# Reshaping a nanobody against an HMA domain protein

The target is an HMA domain-containing protein from Alphaproteobacteria, and the sequence used here may represent just one domain of it.

Target sequence: METSTIRIAIRGLNEPWDASRIPAVLEEIGDALREEADISARLTADSMTIAIDVATDRLPDAATLLRDLGLI

The binding site lies largely on helices and neighbouring loops. Nonpolar target residues, including Trp17, Val25, Ile29, Leu65, Leu69 and Leu71, share this surface with the acidic Glu28, Glu36 and Asp68.

The binder is a nanobody of 119 residues, which meets the site through its three binding loops, CDR1, CDR2 and CDR3.

Starting design: EVKLVESGGGLVQPGGSLRLSCAASGFTFGVDVSGWYRQTPGKQRDLVADINLIGRANYGDSVKGRFTISRDNTKNTVYLQMNSLKPEDTAVYYCARKVYDDRRLIMYWGQGTQVTVSS

The predicted pose of the binder on its target:
């Protein structure tokens, strides 16, 4: 199954939340995708970007959920 | 069960400042968009500002540069700092939280707090 990547820009490290929260944020996004949309995802992050890999045929549903929650 | 409680509203003169707080309780942990809407009599509720889990904020055009939204996830509280207040900012301000519950997008609302900007 081919995969696609959704990229979310993390607003700069100078925003009111800090980088130590990134692992917990990835976990919460992954849980939302699994629990609310039944989507398995691989989530990674660097200091500027969260990357979410999903099956390409699930991309529209993943994007819809993420958009509804203001993440994209 | 779930509850949103606003505080910080009141009467202030033009050019003044207020800070609104919205404490959330009873929600399960998860991804949300939380923020503030305002309503004047006879009109629909308009977005003032919202903020997501990672701190990304959106503002209504009429408040950009004057209002700042922030959140403290350890207290489940969202704040709206309102500066340079104008009479047209007079409204009931509602805290709102948007989450998925049982595969549905649900908007929860607080009871509202009155903000009045008058000389």
């Amino acid at each position: 199954m081919e995969t696609s990547t959704i990229r979310i820009a993390i607003r700069g490290l100078n925003e009111p939340w800090d980088a130590s929260r990134i692992p917990a944020v990835l976990e919460e996004i992954g849980d939302a995708l699994r629990e609310e949309a039944d989507i398995s995802a691989r989530l990674t992050a660097d200091s500027m970007t969260i990357a979410i890999d999903v099956a390409t045929d699930r991309l529209p549903d993943a994007a819809t959920l993420l958009r509804d929650l203001g993440l994209i | 069960e779930v509850k949103l409680v606003e505080s910080g509203g009141g009467l202030v003169q033009p050019g003044g400042s207020l800070r609104l707080s919205c404490a959330a309780s009873g929600f399960t942990f998860g991804v949300d968009v939380s923020g503030w809407y305002r309503q004047t009599p006879g009109k629909q509720r308009d977005l003032v500002a919202d903020i997501n889990l990672i701190g990304r904020a959106n503002y209504g055009d009429s408040v950009k540069g004057r209002f700042t939204i922030s959140r403290d996830n350890t207290k489940n509280t969202v704040y709206l700092q309102m500066n340079s207040l104008k009479p047209e900012d007079t409204a009931v301000y509602y805290c709102a939280r948007k989450v998925y519950d049982d595969r549905r997008l649900i908007m929860y609302w607080g009871q509202g707090t009155q903000v009045t900007v008058s000389s």

Residues are numbered sequentially along each chain, not by an antibody scheme. None of these binders has been made or tested, so all structures and binding effects are predictions. In each round, a script applies one or more swaps to the running best, and the variant is compared with it.

## CDR1 and CDR2 around the target's Glu28

Round 1 makes the swap G30N in CDR1, where Gly30 only grazes the target's Glu28. The variant underperforms the starting design in silico and is set aside. It has no reliable pose, so its contacts cannot be read. One possibility is that the loop, in this sequence context, benefits from the backbone freedom of glycine.

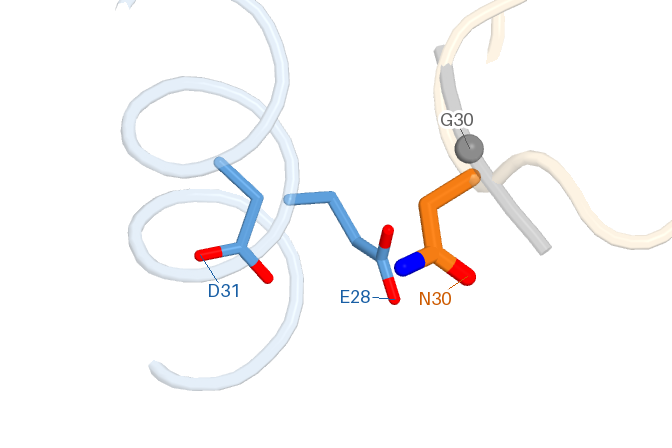
G30N is laid onto the earlier design's pose, with the old side chain in gray, the new one in orange, and the target's Glu28 and Asp31 in blue. Dashes in these pictures mark polar contacts in a single prediction; a bond that most other predictions lack is treated as absent in the text.

Round 2 tries G30R/L53G, changing the same glycine along with Leu53 of CDR2, which rests against the target's Val25 and Glu28. The result is a poorer predicted binder, again with an uncertain placement. Either the bulk of arginine or the loss of leucine's nonpolar surface could be responsible.

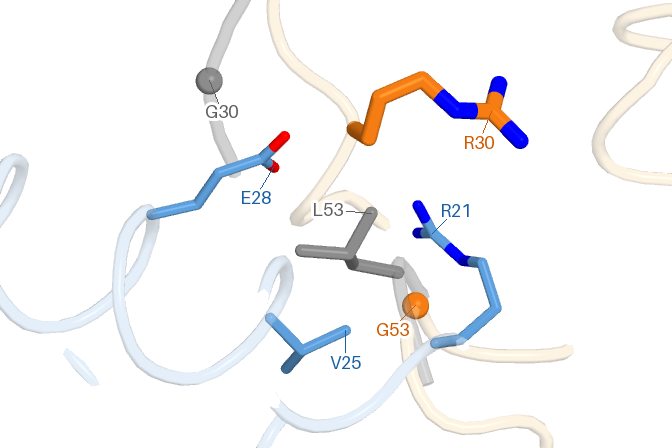
G30R/L53G is shown with the target's Arg21, Val25 and Glu28.

Round 3 stays within CDR2 for N52V/L53W. Asn52 lies against the target's Gly70 and hydrogen-bonds to its backbone, while Leu53 meets the target's Val25 and Glu28. This pair underperforms in silico, leaving the starting design as the running best. No dependable pose emerges. Valine's side chain cannot hydrogen-bond and tryptophan may crowd the helix, but the two effects cannot be separated here.

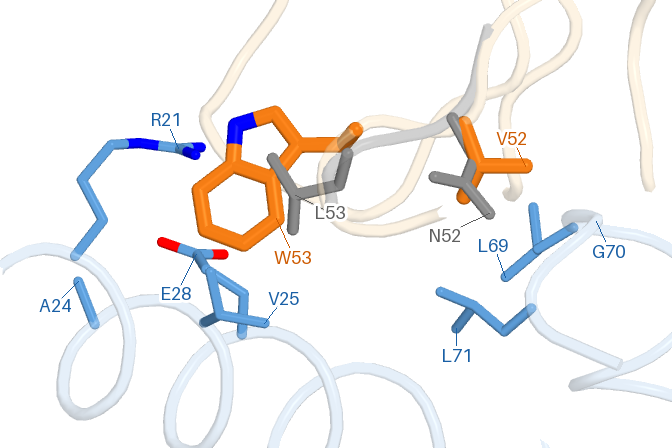
N52V/L53W is overlaid on the earlier pose, among target residues that include Val25, Glu28, Gly70 and Leu71.

## CDR3 at the acidic edge and CDR2 on the nonpolar patch

Round 4 introduces D102N in CDR3, where Asp102 sits at the fringe of the target's Glu36. The variant outperforms the starting design in silico and becomes the running best. Asn102 makes the same faint contact, so no new interaction explains the gain. A plausible reason is electrostatic: asparagine keeps roughly the shape of aspartate while removing a negative charge near an acidic surface.

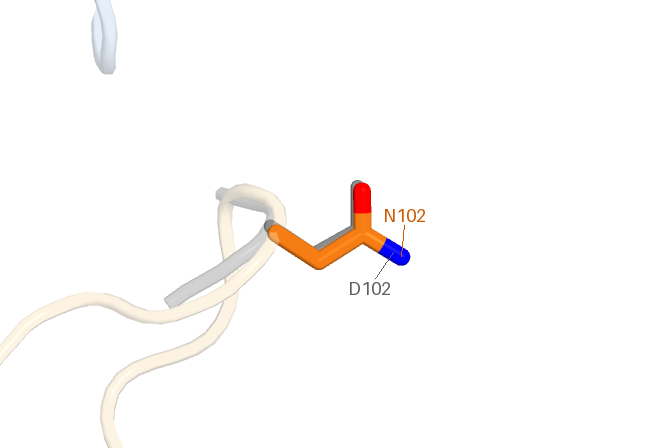
D102N is shown with no target residue near enough to draw.

In round 5 the swap is I54R. Ile54 of CDR2 nestles against the target's Leu13, Trp17 and Leu71. Arginine gives a far poorer predicted binder, which cannot be placed with confidence. These nonpolar neighbours probably offer nothing to repay the cost of stripping water from a charged group.

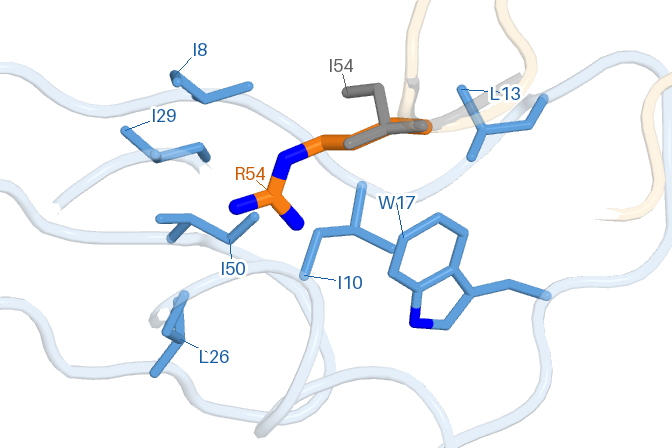
I54R is laid onto the earlier pose, with target residues including Ile10, Leu13, Trp17 and Ile29.

Round 6 tests Y100F in CDR3. Tyr100 lies against the target's Glu36, Leu65, Asp68 and Leu69, and hydrogen-bonds to that aspartate. The variant underperforms in silico, so tyrosine stays. Phe100 keeps the same packing partners but loses the hydrogen bond. Because the two side chains differ only by a hydroxyl, this is fairly direct evidence that the bond contributes in the model.

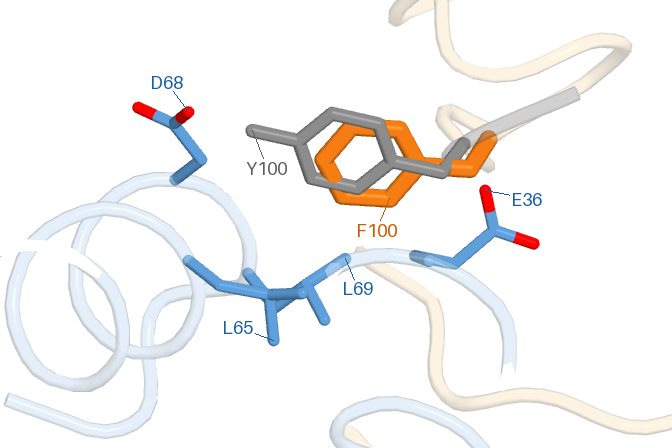
Y100F is shown among the target's Glu36, Leu65, Asp68 and Leu69.

Round 7 moves along CDR3 to L105M, replacing a leucine that leans on the target's Asp68. In silico it underperforms by a wide margin, and no trustworthy pose is found. Methionine is also nonpolar, so the position may depend on leucine's branched, less flexible shape.

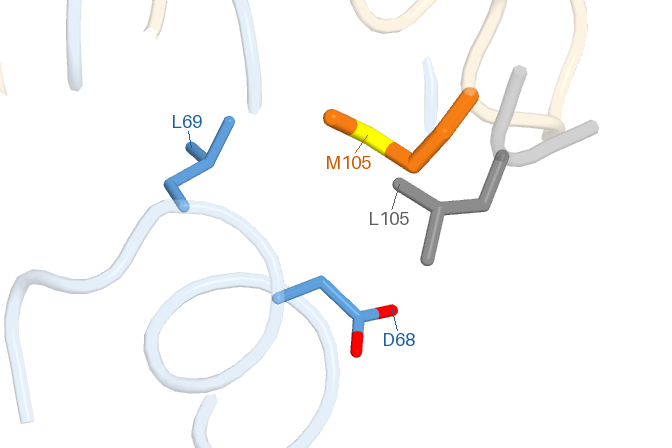
L105M appears beside the target's Asp68 and Leu69.

Round 8 replaces that same leucine, still against the target's Asp68, through L105H. This too is a much poorer predicted binder without a settled pose. Neither a flexible chain nor a polar ring stands in for leucine, which suggests a close steric fit, either against the target or within CDR3 itself.

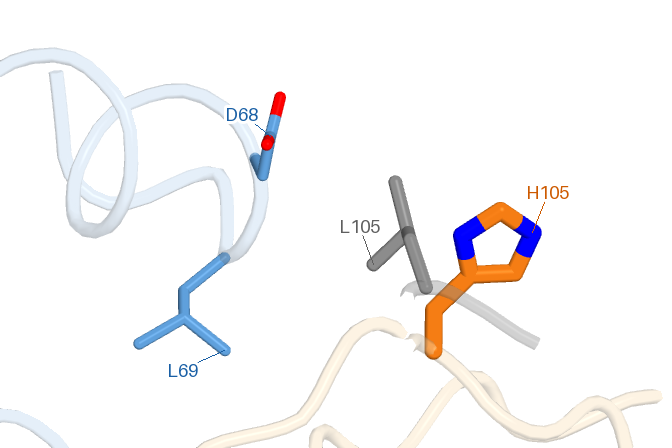
L105H is drawn with the target's Asp68 and Leu69.

## The loop residues facing the helices

Round 9 makes L53V in CDR2. In the running best, Leu53 touches the target's Val25. The variant is a better predicted binder, and L53V is carried forward with D102N. Val53 keeps that contact, and its backbone now hydrogen-bonds to the target's Arg21. The shorter side chain may let the loop settle more comfortably. The earlier glycine and tryptophan variants fit a preference for modest size, although both carried another swap.

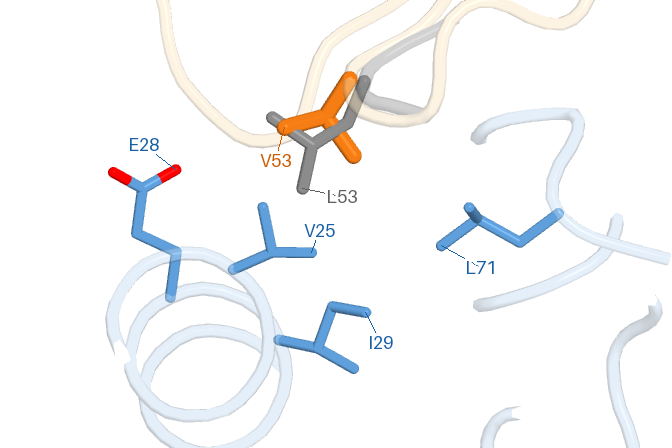
L53V is shown with the target's Val25, Glu28, Ile29 and Leu71.

Round 10 applies V33N to CDR1, where Val33 rests on the target's Leu69. The design underperforms heavily in silico, and its position on the target is unresolved. Asparagine is close to valine in size, so the likelier problem is a polar amide facing a nonpolar side chain.

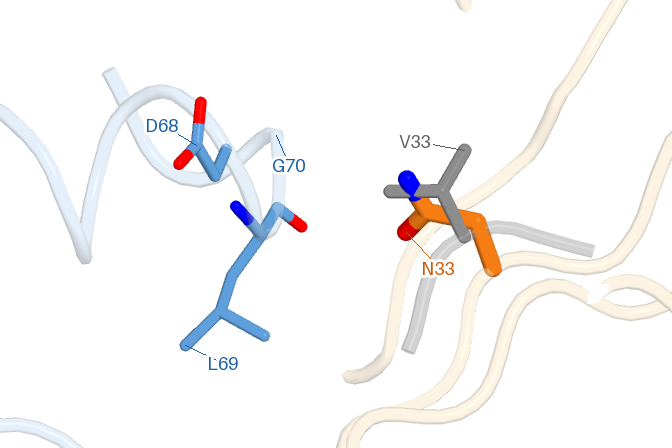
V33N appears near the target's Asp68, Leu69 and Gly70.

Round 11 brings G30N into the design carrying L53V/D102N, where Gly30 still only brushes the target's Glu28. It yields a poorer predicted binder and is dropped. Asn30 touches the glutamate just as lightly, while the backbone bond from the binder's Val53 to the target's Arg21 disappears. The swap may disturb the neighbouring loops without adding a useful contact.

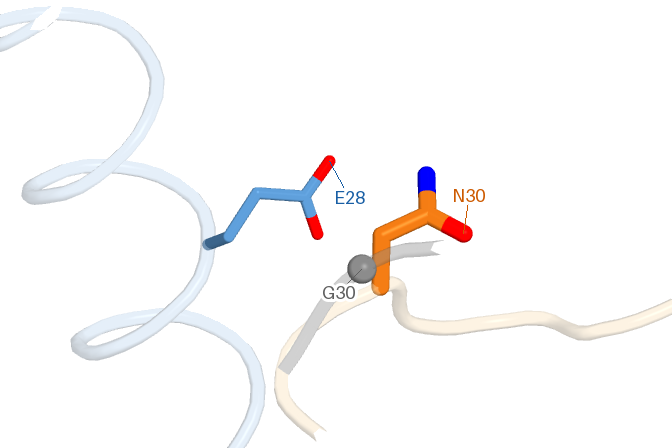
G30N is shown beside the target's Glu28.

Round 12 combines F29S/V99T. Phe29 of CDR1 has no lasting contact with the target, and Val99 of CDR3 only skims the target's Leu69. Together the swaps outperform the running best in silico, and both are kept. Ser29 lightly meets the target's Ala32, and Thr99 retains the marginal contact of valine. Elsewhere, the binder's Gly30 gains a backbone hydrogen bond to the target's Glu28, while Val53 loses its bond to the target's Arg21, which therefore seems dispensable. CDR1 may have shifted into a more favorable position, but neither swap can be credited alone.

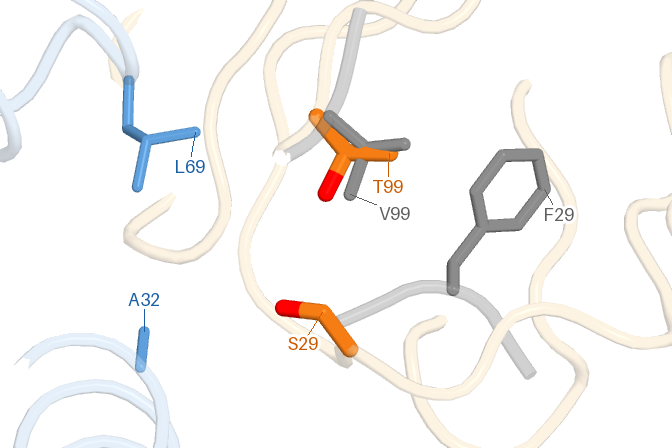
F29S/V99T is drawn with the target's Ala32 and Leu69.

## Polar contacts and the rim of the site

Round 13 tries R103K in CDR3. Arg103 hydrogen-bonds to the backbone of the target's Glu35 and forms a salt bridge with its Asp38. It also lies against the target's Glu36, bonding to it through its own backbone. The variant performs about the same in silico, and the running best stands. Lys103 reproduces all these contacts, suggesting that either long, positive side chain can serve.

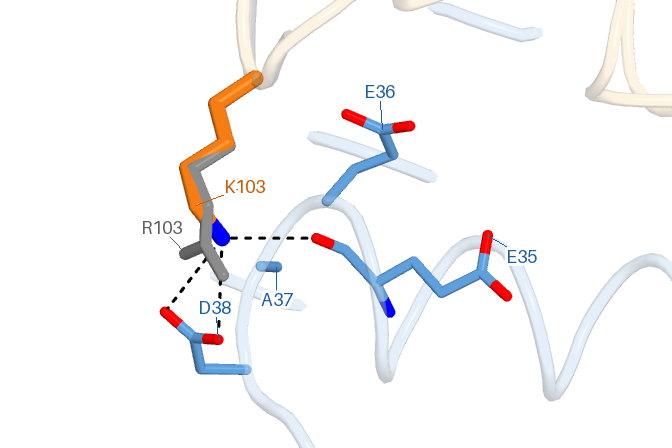
R103K is shown along the target's Glu35, Glu36, Ala37 and Asp38.

Round 14 pairs G30N/R103K. Gly30 now has its backbone bond to the target's Glu28, and Arg103 engages the target's Glu35, Glu36 and Asp38. Predicted binding is essentially unchanged, so neither swap is kept. Lysine again preserves arginine's contacts, while Asn30 sits against the target's Glu28 and hydrogen-bonds to it, apparently an even exchange.

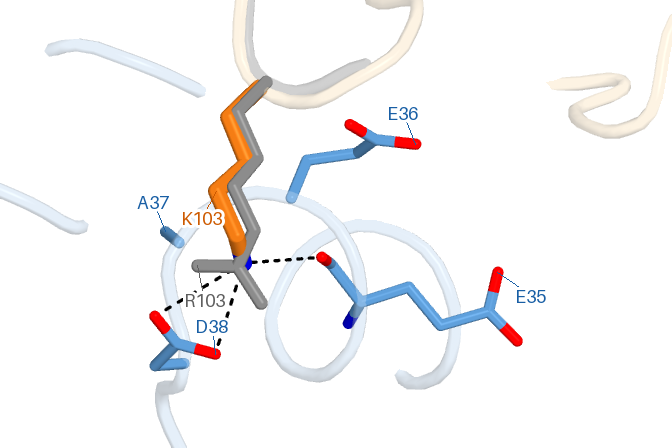
The R103K swap of this pair appears with the target's Glu35, Glu36, Ala37 and Asp38.

Round 15 makes G30N alone, replacing the glycine whose backbone bonds to the target's Glu28. It comes out level with the running best in silico and is not adopted. Asn30 again touches and hydrogen-bonds to the glutamate. A swap that is costly in rounds 1 and 11 is thus neutral after F29S/V99T, perhaps because the altered loop gives asparagine a partner. The effect of a swap depends on the sequence around it.

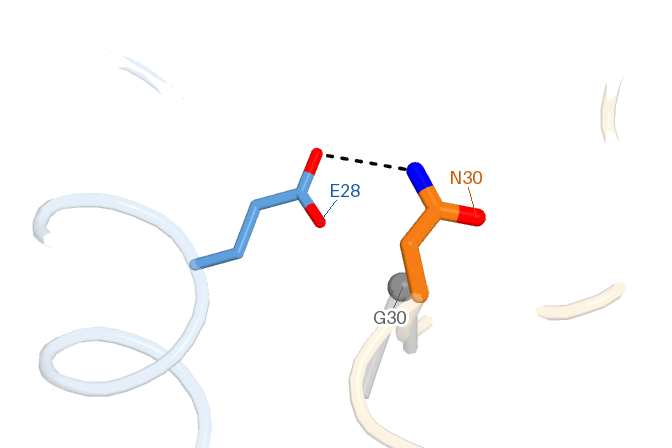
G30N is drawn next to the target's Glu28.

Round 16 turns to M107D, at a CDR3 methionine with no persistent target contact. The variant is neither a better nor a poorer predicted binder, and methionine remains. Asp107 also stays clear of the target, probably too far away for its charge to matter.

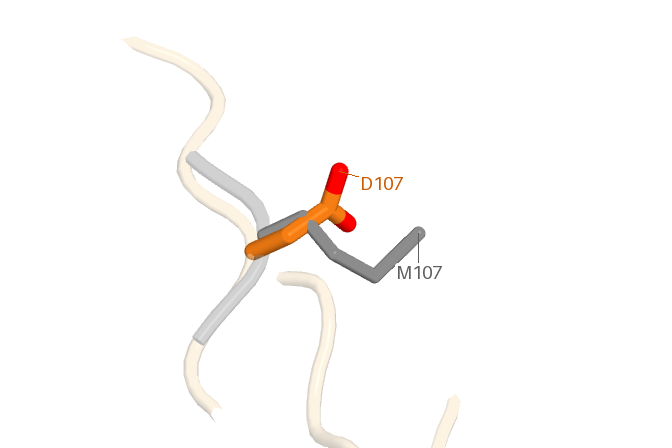
M107D is shown without target residues, as none lies close enough.

Round 17 makes A57S in CDR2, where Ala57 sits against the target's Asn14. The two designs are about even in silico, so alanine is retained. Ser57 touches that asparagine only faintly, while the binder's Val53 and Thr74 gain contact with the target's Val25 and Arg21, respectively. These small changes may offset one another.

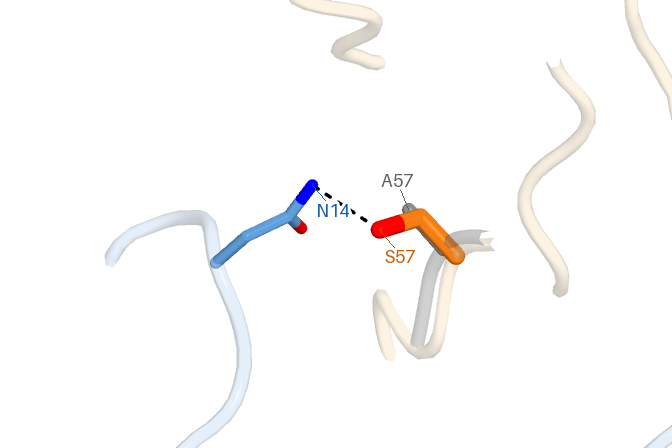
A57S appears beside the target's Asn14.

Round 18 tests D32S in CDR1, where Asp32 makes glancing contact with the target's Leu69. Predicted binding holds about steady, and the swap is not carried forward. Ser32 is equally peripheral. The binder's Val53 gains contact with the target's Val25, but its Arg71 comes near the target's Arg21, so repulsion may cancel the added packing.

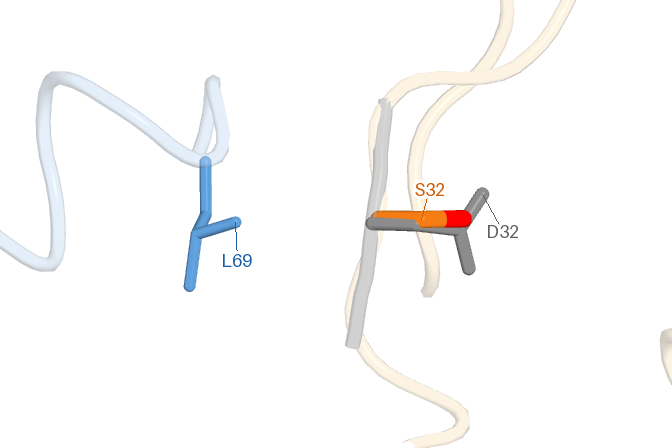
D32S is shown near the target's Leu69.

## The interface as a whole

The best design overall carries F29S/L53V/V99T/D102N. It is a far better predicted binder than the starting design, although its modelled interface is only moderately confident.

Final design: EVKLVESGGGLVQPGGSLRLSCAASGFTSGVDVSGWYRQTPGKQRDLVADINVIGRANYGDSVKGRFTISRDNTKNTVYLQMNSLKPEDTAVYYCARKTYDNRRLIMYWGQGTQVTVSS

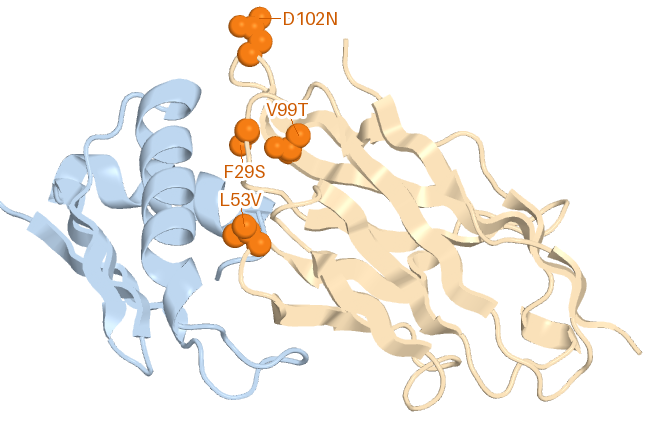
The whole final complex shows the target in pale blue and the binder in pale orange, with side chains that differ from the start as orange spheres.

The predictions favor keeping a nonpolar centre. The binder's Ile54 covers the target's Leu13, Trp17 and Leu71, and its Val33 meets the target's Leu69. Val31 of the binder also packs here, though it is never varied. In CDR3, they favor leucine specifically at 105, tyrosine at 100 for its ring and its bond to the target's Asp68, and arginine or lysine at 103, facing the target's Asp38. In CDR2, Asn52 and Arg56 hydrogen-bond to the target's backbone, but neither is tested alone.

The predicted gains come from around this centre: a compact valine at binder position 53, a neutral amide at 102, and serine at 29 together with threonine at 99. Glycine is the safer choice at 30, while 32, 57 and 107 tolerate the swaps tried. The changes to avoid, by these predictions, are a positive charge at 54, a polar amide at 33, loss of the hydroxyl at 100, and a differently shaped side chain at 105.